# Reading a minibinder's interface with argininosuccinate synthase

The target is argininosuccinate synthase from Syntrophus, possibly just one domain of it, and the binder is a 68-residue helical miniprotein.

Target sequence: MTKKKYRAVALYSGGVDSTVAPLLALEDLGLQREEMLLLYVDLGGFVNRKSRAEQRAKVLGLDFTALDGRADFARNFLSEAIRMNGSYWGYPLITPLSRAYIVEAAAAYLTFEGGETRYLINGCTRYQNTRYRIEKHCTLHPHFVAVTPFKYRNLTRQDKIEILQHYGMTPGKSAGIAEDENLWGRALEGGPLNDLEDVEAKGVFHVTQDFRSSSLEPDRITLRFDEGLPVAINGTSMPLHELIEHCALTGAKHGVGRIVVFEDTIPELGYKERGVYESPASAILYSAHQFLEDAVFTLSERKLKRQMDQQWAEIVYRGGWFDADRRELSGLARSFQTKLSGDVTLEVFLGHVRIMNAVVPNCGILGPQAIAGHD

Starting design: MKEELIKRINELAEELMDKVSRGEAASAEQEREYFRMIVIYLHDKDELDELSEEEKREYIEEAEKVLQ

A model of the two together, with the target as the first chain:
């Protein structure tokens, strides 16, 4: 690990909020620049911000590192999402799945010996659900404090832009919509999206094609599953993160995976926000995985597993990745997955995913040859 | 000697990743310890040759302790 002793790590993408927040935190916490690390955690997606983030960190005179977490994120978090058909009221948990990983990654750059306070700096606004999840995960570490400068400071976007311009930085275009993305998809939120005059929100989708003008050549993909996880695509074995990327690109090309739902921002009061997402990989992978479960599970198993899936998704959504009930649900679900194997062929076309054919060794459908071979 | 330490580091990192992916951590605390060691590995993996022999041995010792 690094030889430097940092007192703070800032989650850093090189964007407006993630650039201003560390600067405010240096002042608010009385830190020297050498005591702060800007951390870019690469969890994939369609846009890579590493080069921008690194260049801007140099301008700020702050230490920078990037962590390539793509394979680890897929192997240890997205694998669970696949096995649990992870969907919270239609939302495939794009950012909730990542927050435990990101906080643990930041903690690894800090030393907690001696009981001194250590800080995680984030650029969240007071209205972002990600703020709550980051804060919750920090509480799992003694003396680890989430610092959210915009929770206490009322800076306008123009104020933040002027700070960037002082350092010679040009802010990216933003329509007042917050974006975040990783290997599992792109999540959008913000005040303009709450206007029900435009529920489709067609103009904010950048990853997925409009199905009305997408390719007229269907794609067929064959996914091989082993113990509930895809391990090969079209006969080629590959690491899970590469398989997910392939599914994401195929689905995006055909306009698959656009999601518009309501999120509950203050659930006890019934307050809502619109959730707008692009998750082509989850649309493909969940379709294939649910087909396998339906083919293999008894009715009793299907009923129980669907209830477990729903509870698992809620726990993950509220930032409970390390909660005992999430861990127990994952363990029980893994037991269900041991006999989920086979090939599933899907057609991806004009905004749809369709199961075309499958080879499922443990399928409950009995054929004449299967009956004869049970000796 | 140096090649042997790097080989051992890579083996331990794979074991840590396997433990997490298979749900074999006994507690959430142990799972987070596995993640910490994995992150340290991912940070250094492209520069393992540049780590001192002492740094390599410290990683191995700590990873073995965590895996107990």
């Amino acid at each position: 690990m690094t030889k430097k002793k940092y007192r703070a790590v800032a989650l850093y993408s090189g964007g407006v909020d993630s650039t201003v927040a560390p600067l405010l935190a240096l002042e608010d916490l009385g830190l020297q620049r050498e005591e702060m690390l800007l951390l870019y955690v690469d969890l994939g997606g369609f846009v890579n911000r590493k080069s921008r983030a690194e260049q801007r960190a140099k301008v700020l005179g702050l230490d920078f590192t990037a962590l390539d977490g793509r394979a680890d994120f897929a192997r240890n978090f997205l694998s669970e999402a696949i096995r649990m058909n992870g969907s919270y009221w239609g939302y495939p948990l794009i950012t909730p799945l990542s927050r435990a990983y990101i906080v643990e990654a930041a903690a690894a750059y800090l030393t907690f010996e001696g009981g001194e306070t250590r800080y995680l700096i984030n650029g969240c606004t007071r209205y972002q659900n990600t703020r709550y999840r980051i804060e919750k995960h920090c509480t799992l570490h003694p003396h680890f404090v989430a610092v959210t400068p915009f929770k206490y400071r009322n800076l306008t976007r123009q104020d933040k832009i002027e700070i960037l311009q002082h350092y010679g930085m040009t802010p990216g275009k933003s329509a007042g919509i917050a974006e975040d993305e990783n290997l599992w998809g792109r999540a959008l939120e913000g005040g303009p999206l709450n206007d029900l005059e435009d529920v489709e929100a067609k103009g904010v989708f950048h990853v997925t094609q409009d199905f009305r003008s997408s390719s007229l050549e269907p794609d067929r993909i064959t996914l091989r599953f082993d113990e509930g996880l895809p391990v090969a695509i079209n006969g080629t074995s590959m690491p899970l993160h590469e398989l997910i990327e392939h599914c994401a690109l195929t689905g995006a090309k055909h306009g698959v995976g656009r999601i518009v739902v309501f999120e509950d921002t203050i659930p006890e009061l019934g307050y809502k926000e619109r959730g707008v997402y692009e998750s082509p990989a989850s649309a493909i992978l969940y379709s294939a995985h649910q087909f396998l479960e339906d083919a293999v599970f008894t009715l009793s198993e299907r009923k129980l597993k669907r209830q477990m899936d729903q509870q698992w998704a809620e726990i993950v959504y509220r930032g409970g990745w390390f909660d005992a009930d999430r861990r127990e649900l994952s363990g029980l679900a893994r037991s269900f997955q041991t006999k989920l194997s086979g090939d599933v062929t899907l057609e991806v076309f004009l905004g749809h995913v369709r199961i075309m054919n499958a080879v499922v060794p443990n399928c409950g459908i009995l054929g004449p040859q299967a009956i004869a071979g049970h000796d | 000697m140096k090649e042997e330490l790097i080989k051992r580091i890579n083996e331990l990192a794979e074991e840590l990743m396997d433990k997490v992916s298979r749900g074999e951590a006994a507690s959430a605390e142990q799972e987070r310890e596995y993640f910490r060691m994995i992150v340290i590995y991912l940070h250094d993996k492209d520069e393992l040759d540049e780590l001192s022999e002492e740094e390599k041995r410290e990683y191995i010792e700590e990873a073995e302790k965590v895996l107990q």

The binder's first helix lies along the target's Arg75 and Asn76, and the following loop hydrogen-bonds through its backbone to the target's Arg327. The second helix runs from the target's Phe322 past Phe77 and Ala108 to Tyr109.

All structures and binding effects here come from computer modelling, not measurement. Each variant is built on, and compared with, the best design so far, called the baseline.

## 1. V20I/R22E/A26H

How does binding shift, if at all, with V20I/R22E/A26H?

Prediction: It shifts downward, so the baseline stands.

In the binder's first helix, Ile20 rests against the target's Asn76 as valine does. Glu22 only grazes the target's Arg334, giving up Arg22's backbone hydrogen bond. In the loop, His26 is as marginal to the target's Arg327 as alanine. The lost bond may matter, but no substitution is tested alone.

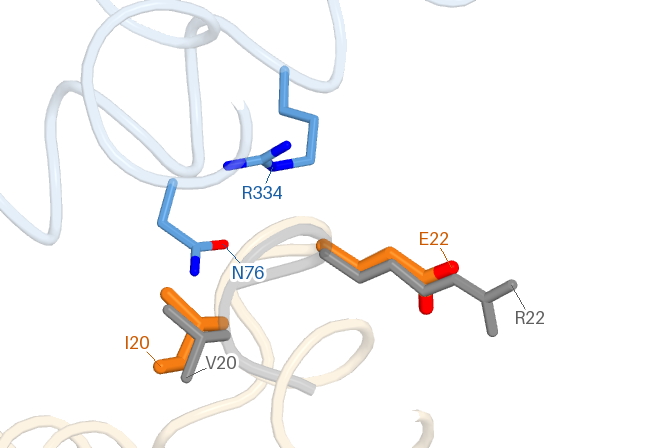
V20I and R22E near the target's Asn76 and Arg334, with old side chains gray, new ones orange and target residues blue. Only one of the repeated predictions is pictured each time, with dashes for its possible hydrogen bonds; some don't hold up in repeat predictions, and the text doesn't count them.

## 2. Y34L

Does the Y34L variant hold the target more tightly?

Prediction: Seemingly not; its grip loosens greatly, and it is dropped.

The binder's Tyr34, in the second helix, has no consistent target contact, yet with leucine the complex cannot be modelled reliably. The contacts do not explain this, though the ring might support the binder's own fold.

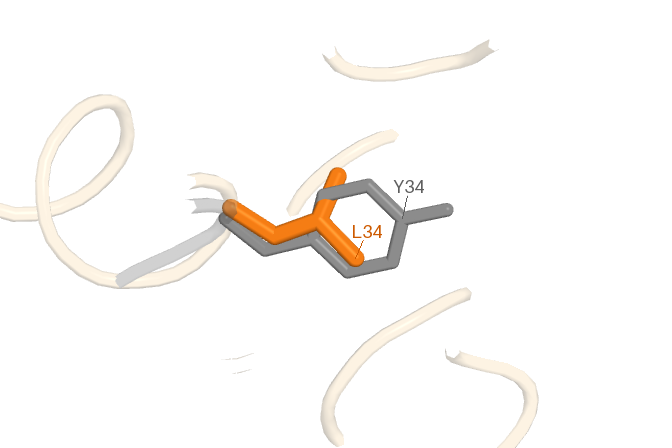
Y34L laid onto the baseline's pose, with no target residue close enough to draw.

## 3. R22K/S27W/I38L

Could R22K/S27W/I38L boost binding?

Prediction: No, it likely reduces binding sharply, and the baseline stays.

In the baseline, the binder's Arg22 and Ser27 make backbone hydrogen bonds to the target's Arg334 and Arg327 respectively, while Ile38 in the second helix just brushes the target's Asp72. The variant finds no dependable placement. Tryptophan is the biggest change in size and might crowd the loop, but the three effects cannot be separated.

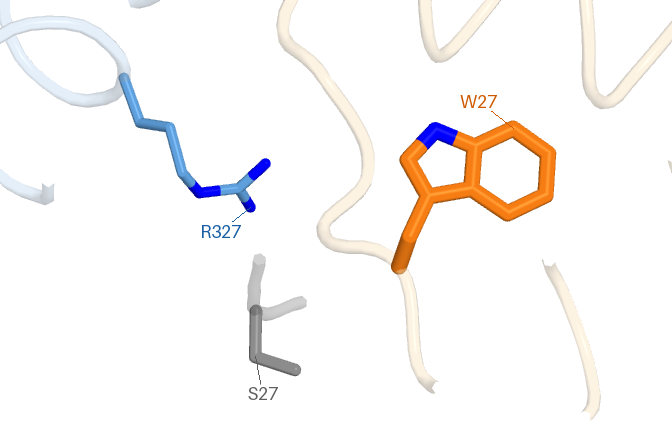
S27W laid onto the baseline's pose, beside the target's Arg327.

## 4. S27Y

Does S27Y reduce how well the binder holds on?

Prediction: Yes, the hold is much reduced, and the substitution is discarded.

The binder's Ser27 bonds to the target's Arg327 through its backbone, which tyrosine could in principle also do. Yet the docking becomes uncertain. Together with the tryptophan variant, this suggests that a bulky ring keeps the loop from sitting close to the target.

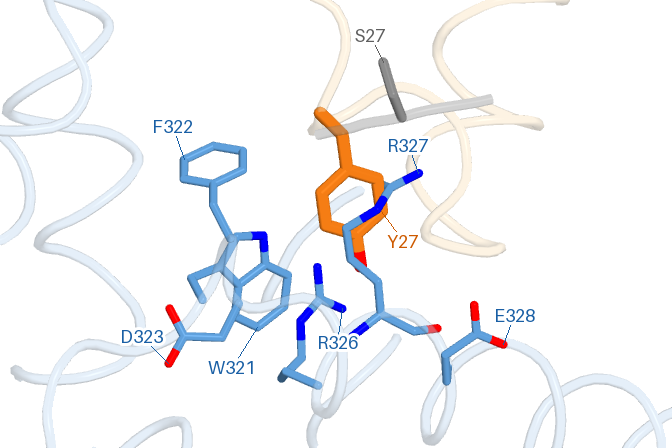
S27Y laid onto the baseline's pose, near the target's Phe322, Arg326 and Arg327.

## 5. D18L

Would D18L tighten or loosen the grip?

Prediction: Loosen it considerably, leaving the baseline unchanged.

The binder's Asp18, in the first helix, forms a salt bridge with the target's Arg75. Leucine is similar in size but cannot pair with a positive charge, which may be why no credible binding arrangement emerges.

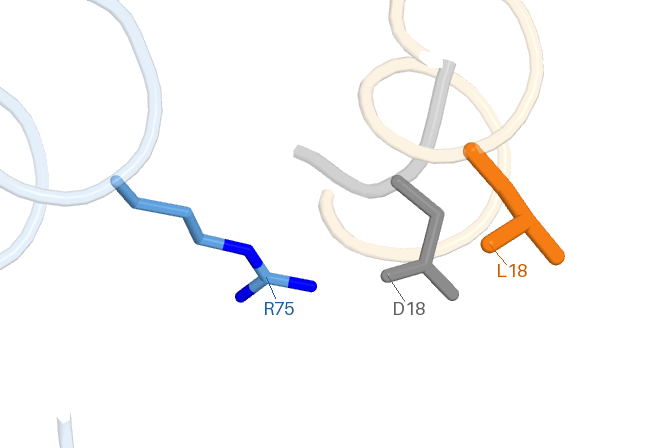
D18L laid onto the baseline's pose, beside the target's Arg75.

## 6. I40L/L42N/E47N

Which way, if any, does I40L/L42N/E47N move binding?

Prediction: Upward, and all three substitutions enter the baseline.

In the binder's second helix, Ile40 touches the target's Met1, whereas Leu40 leans on the target's Ala108. Leu42 merely lies against the target's Asp72, while Asn42 hydrogen-bonds to it. Loop position 47 has no lasting contact either way. A polar partner plausibly suits the aspartate better than leucine does, but the gain belongs to the trio.

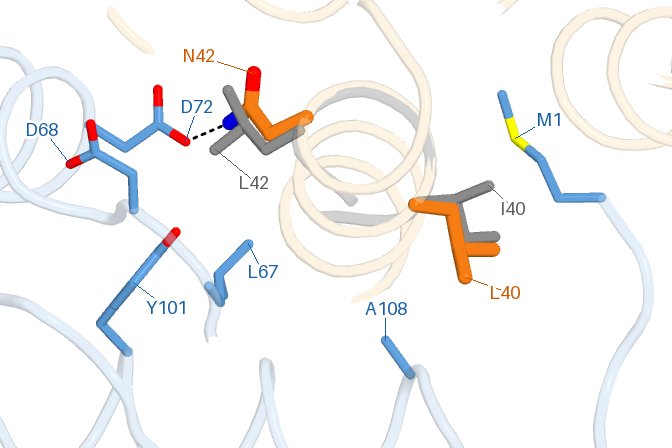
L42N and I40L near the target's Met1, Asp72 and Ala108.

## 7. R36M

Does the R36M variant cling more tightly?

Prediction: Seemingly not; it is far weaker and is set aside.

In this baseline, the binder's Arg36 reaches from the second helix across the target's Glu104, Ala107 and Ala108, forming a salt bridge with the glutamate. Methionine offers a long, flexible chain without the charge, and the modelled complex becomes unreliable. Nonpolar contact alone appears insufficient here.

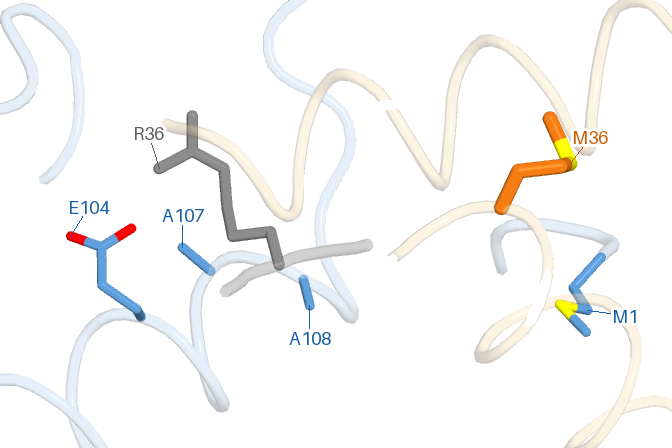
R36M laid onto the baseline's pose, near the target's Glu104, Ala107 and Ala108.

## 8. A25R

Could A25R strengthen binding?

Prediction: No, it likely weakens binding greatly, so alanine stays.

The binder's Ala25, in the loop, makes a backbone hydrogen bond to the target's Arg327. With arginine, the binder has no convincing position on the target. A long, positive side chain near the target's Arg326 and Arg327 could bring both crowding and repulsion.

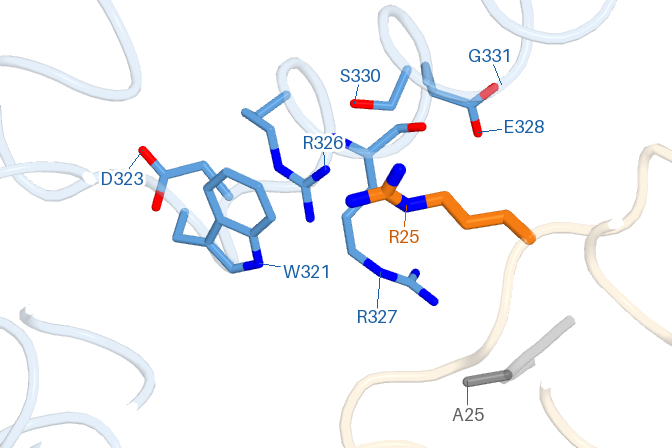
A25R laid onto the baseline's pose, near the target's Trp321, Arg326 and Arg327.

## 9. D44S

Does D44S lessen the binder's hold?

Prediction: No, the hold becomes firmer, and Ser44 joins the baseline.

At the end of the binder's second helix, Asp44 sits against the target's Met1, which the smaller serine only skims in this model. Further along the interface, the binder's Phe35 gains contact with the target's Tyr101. Removing a charge beside methionine may help the helix settle, though the contacts leave the cause open.

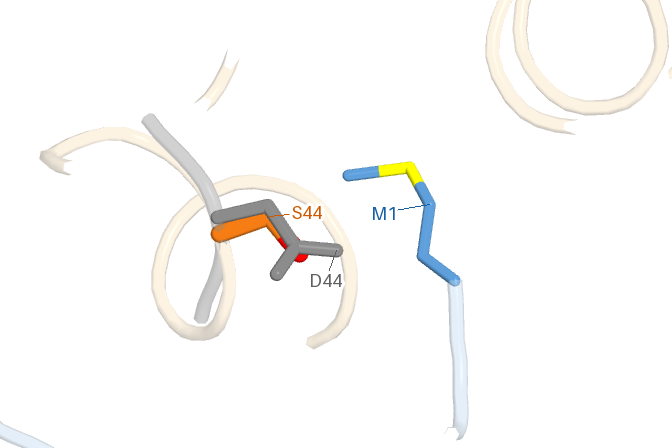
D44S beside the target's Met1.

## 10. N42T

Would N42T make the grip tighter or looser?

Prediction: Tighter, and Thr42 is carried forward.

Like Asn42, the binder's Thr42 hydrogen-bonds to the target's Asp72, but it also nestles against that residue and the target's Leu67. The binder's Phe35 loses its Tyr101 contact, so that contact is evidently not required for a gain. Threonine's hydroxyl and methyl seem to suit this partly charged, partly greasy spot, combining what asparagine and leucine offer separately.

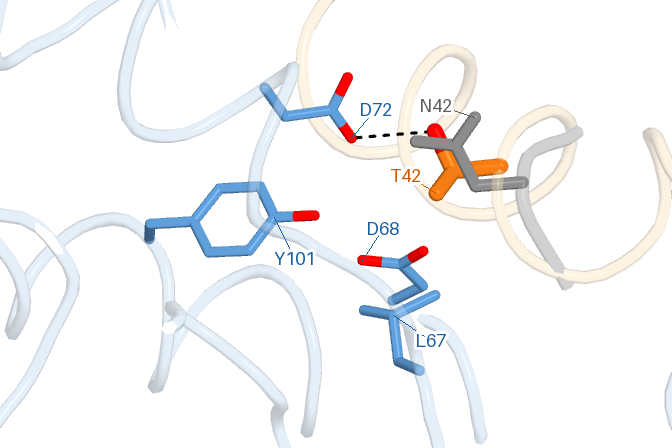
N42T near the target's Leu67 and Asp72.

## 11. E31N

How does binding respond to E31N?

Prediction: It falls steeply, and the baseline keeps its glutamate.

The binder's Glu31, early in the second helix, lies against the target's Phe322 and forms salt bridges with the target's Arg326 and Arg327. Asparagine is shorter and neutral, and leaves the binding mode unresolved. The arginine pair probably needs an acidic partner within reach.

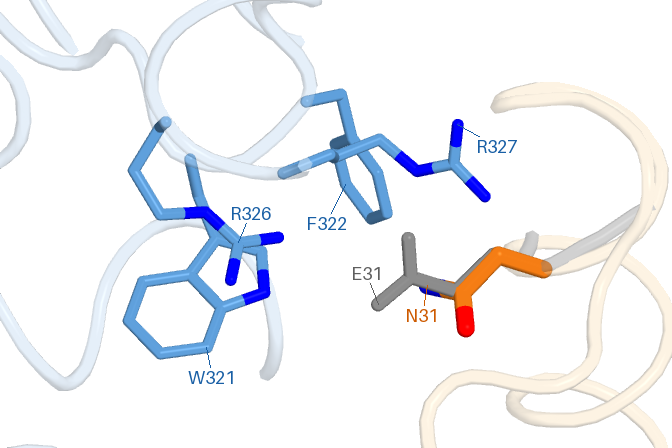
E31N laid onto the baseline's pose, near the target's Phe322, Arg326 and Arg327.

## 12. R32N

Does the R32N variant grip more firmly?

Prediction: Seemingly not; its grip is far looser, and it is not kept.

The binder's Arg32, also in the second helix, stretches along the target's Glu104, Leu140 and Phe322, and hydrogen-bonds to the Leu140 backbone. Asparagine gives no trustworthy complex. It can form hydrogen bonds too, but is probably too short to span these residues.

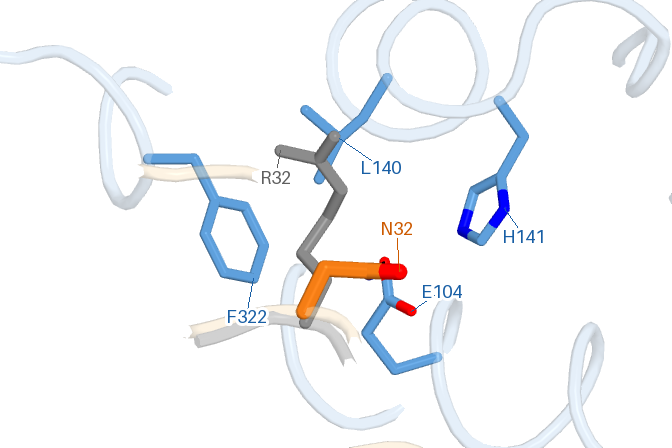
R32N with the target's Glu104, Leu140, His141 and Phe322.

## 13. R36W

Could R36W improve binding?

Prediction: No, it likely cuts binding sharply, so arginine remains.

In the current baseline, the binder's Arg36 contacts only the target's Ala108, without the earlier salt bridge. Even so, tryptophan leaves the binder's placement in doubt. The ring may be too bulky, but the similar result with methionine suggests that arginine's charge or polar tip matters beyond any one modelled contact.

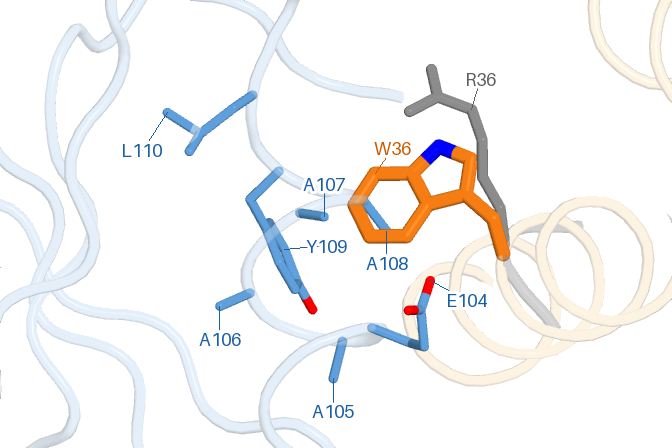
R36W laid onto the baseline's pose, near the target's Glu104, Ala108 and Tyr109.

## The best design

The best design carries I40L/N42T's combined result of Leu40 and Thr42, together with Ser44 and Asn47. It is predicted to bind far better than the starting design, with a confidently modelled interface.

Final sequence: MKEELIKRINELAEELMDKVSRGEAASAEQEREYFRMIVLYTHSKDNLDELSEEEKREYIEEAEKVLQ

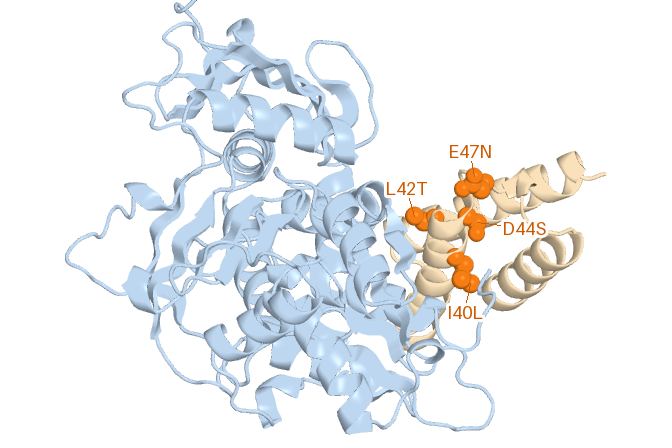
The final complex, with the target pale blue, the binder pale orange and side chains that differ from the start as orange spheres.

## What this target wants

The predictions favor a second helix that matches the target's charges. On the binder, that means acidic Glu31 facing the target's Arg326 and Arg327, long, basic Arg32 reaching the target's Leu140, and arginine at 36. The binder's Phe35 and Val39 supply the nonpolar core and His43 bonds to the target's Tyr109, although none of these three is varied.

Toward that helix's end, the predictions favor threonine at 42, serving both the target's Asp72 and Leu67, and small, neutral serine at 44. Leu40 and Asn47 are supported only as part of a group.

They also favor small loop residues at 25 and 27, where the binder's backbone meets the target's Arg327, so avoid arginine at 25 and aromatic rings at 27. Avoid shortening the binder's Glu31 or Arg32 to asparagine, or making position 36 hydrophobic. Finally, keep the binder's Asp18 and Tyr34: neither makes a steady target contact in the final model, yet leucine at either position is predicted to be very costly.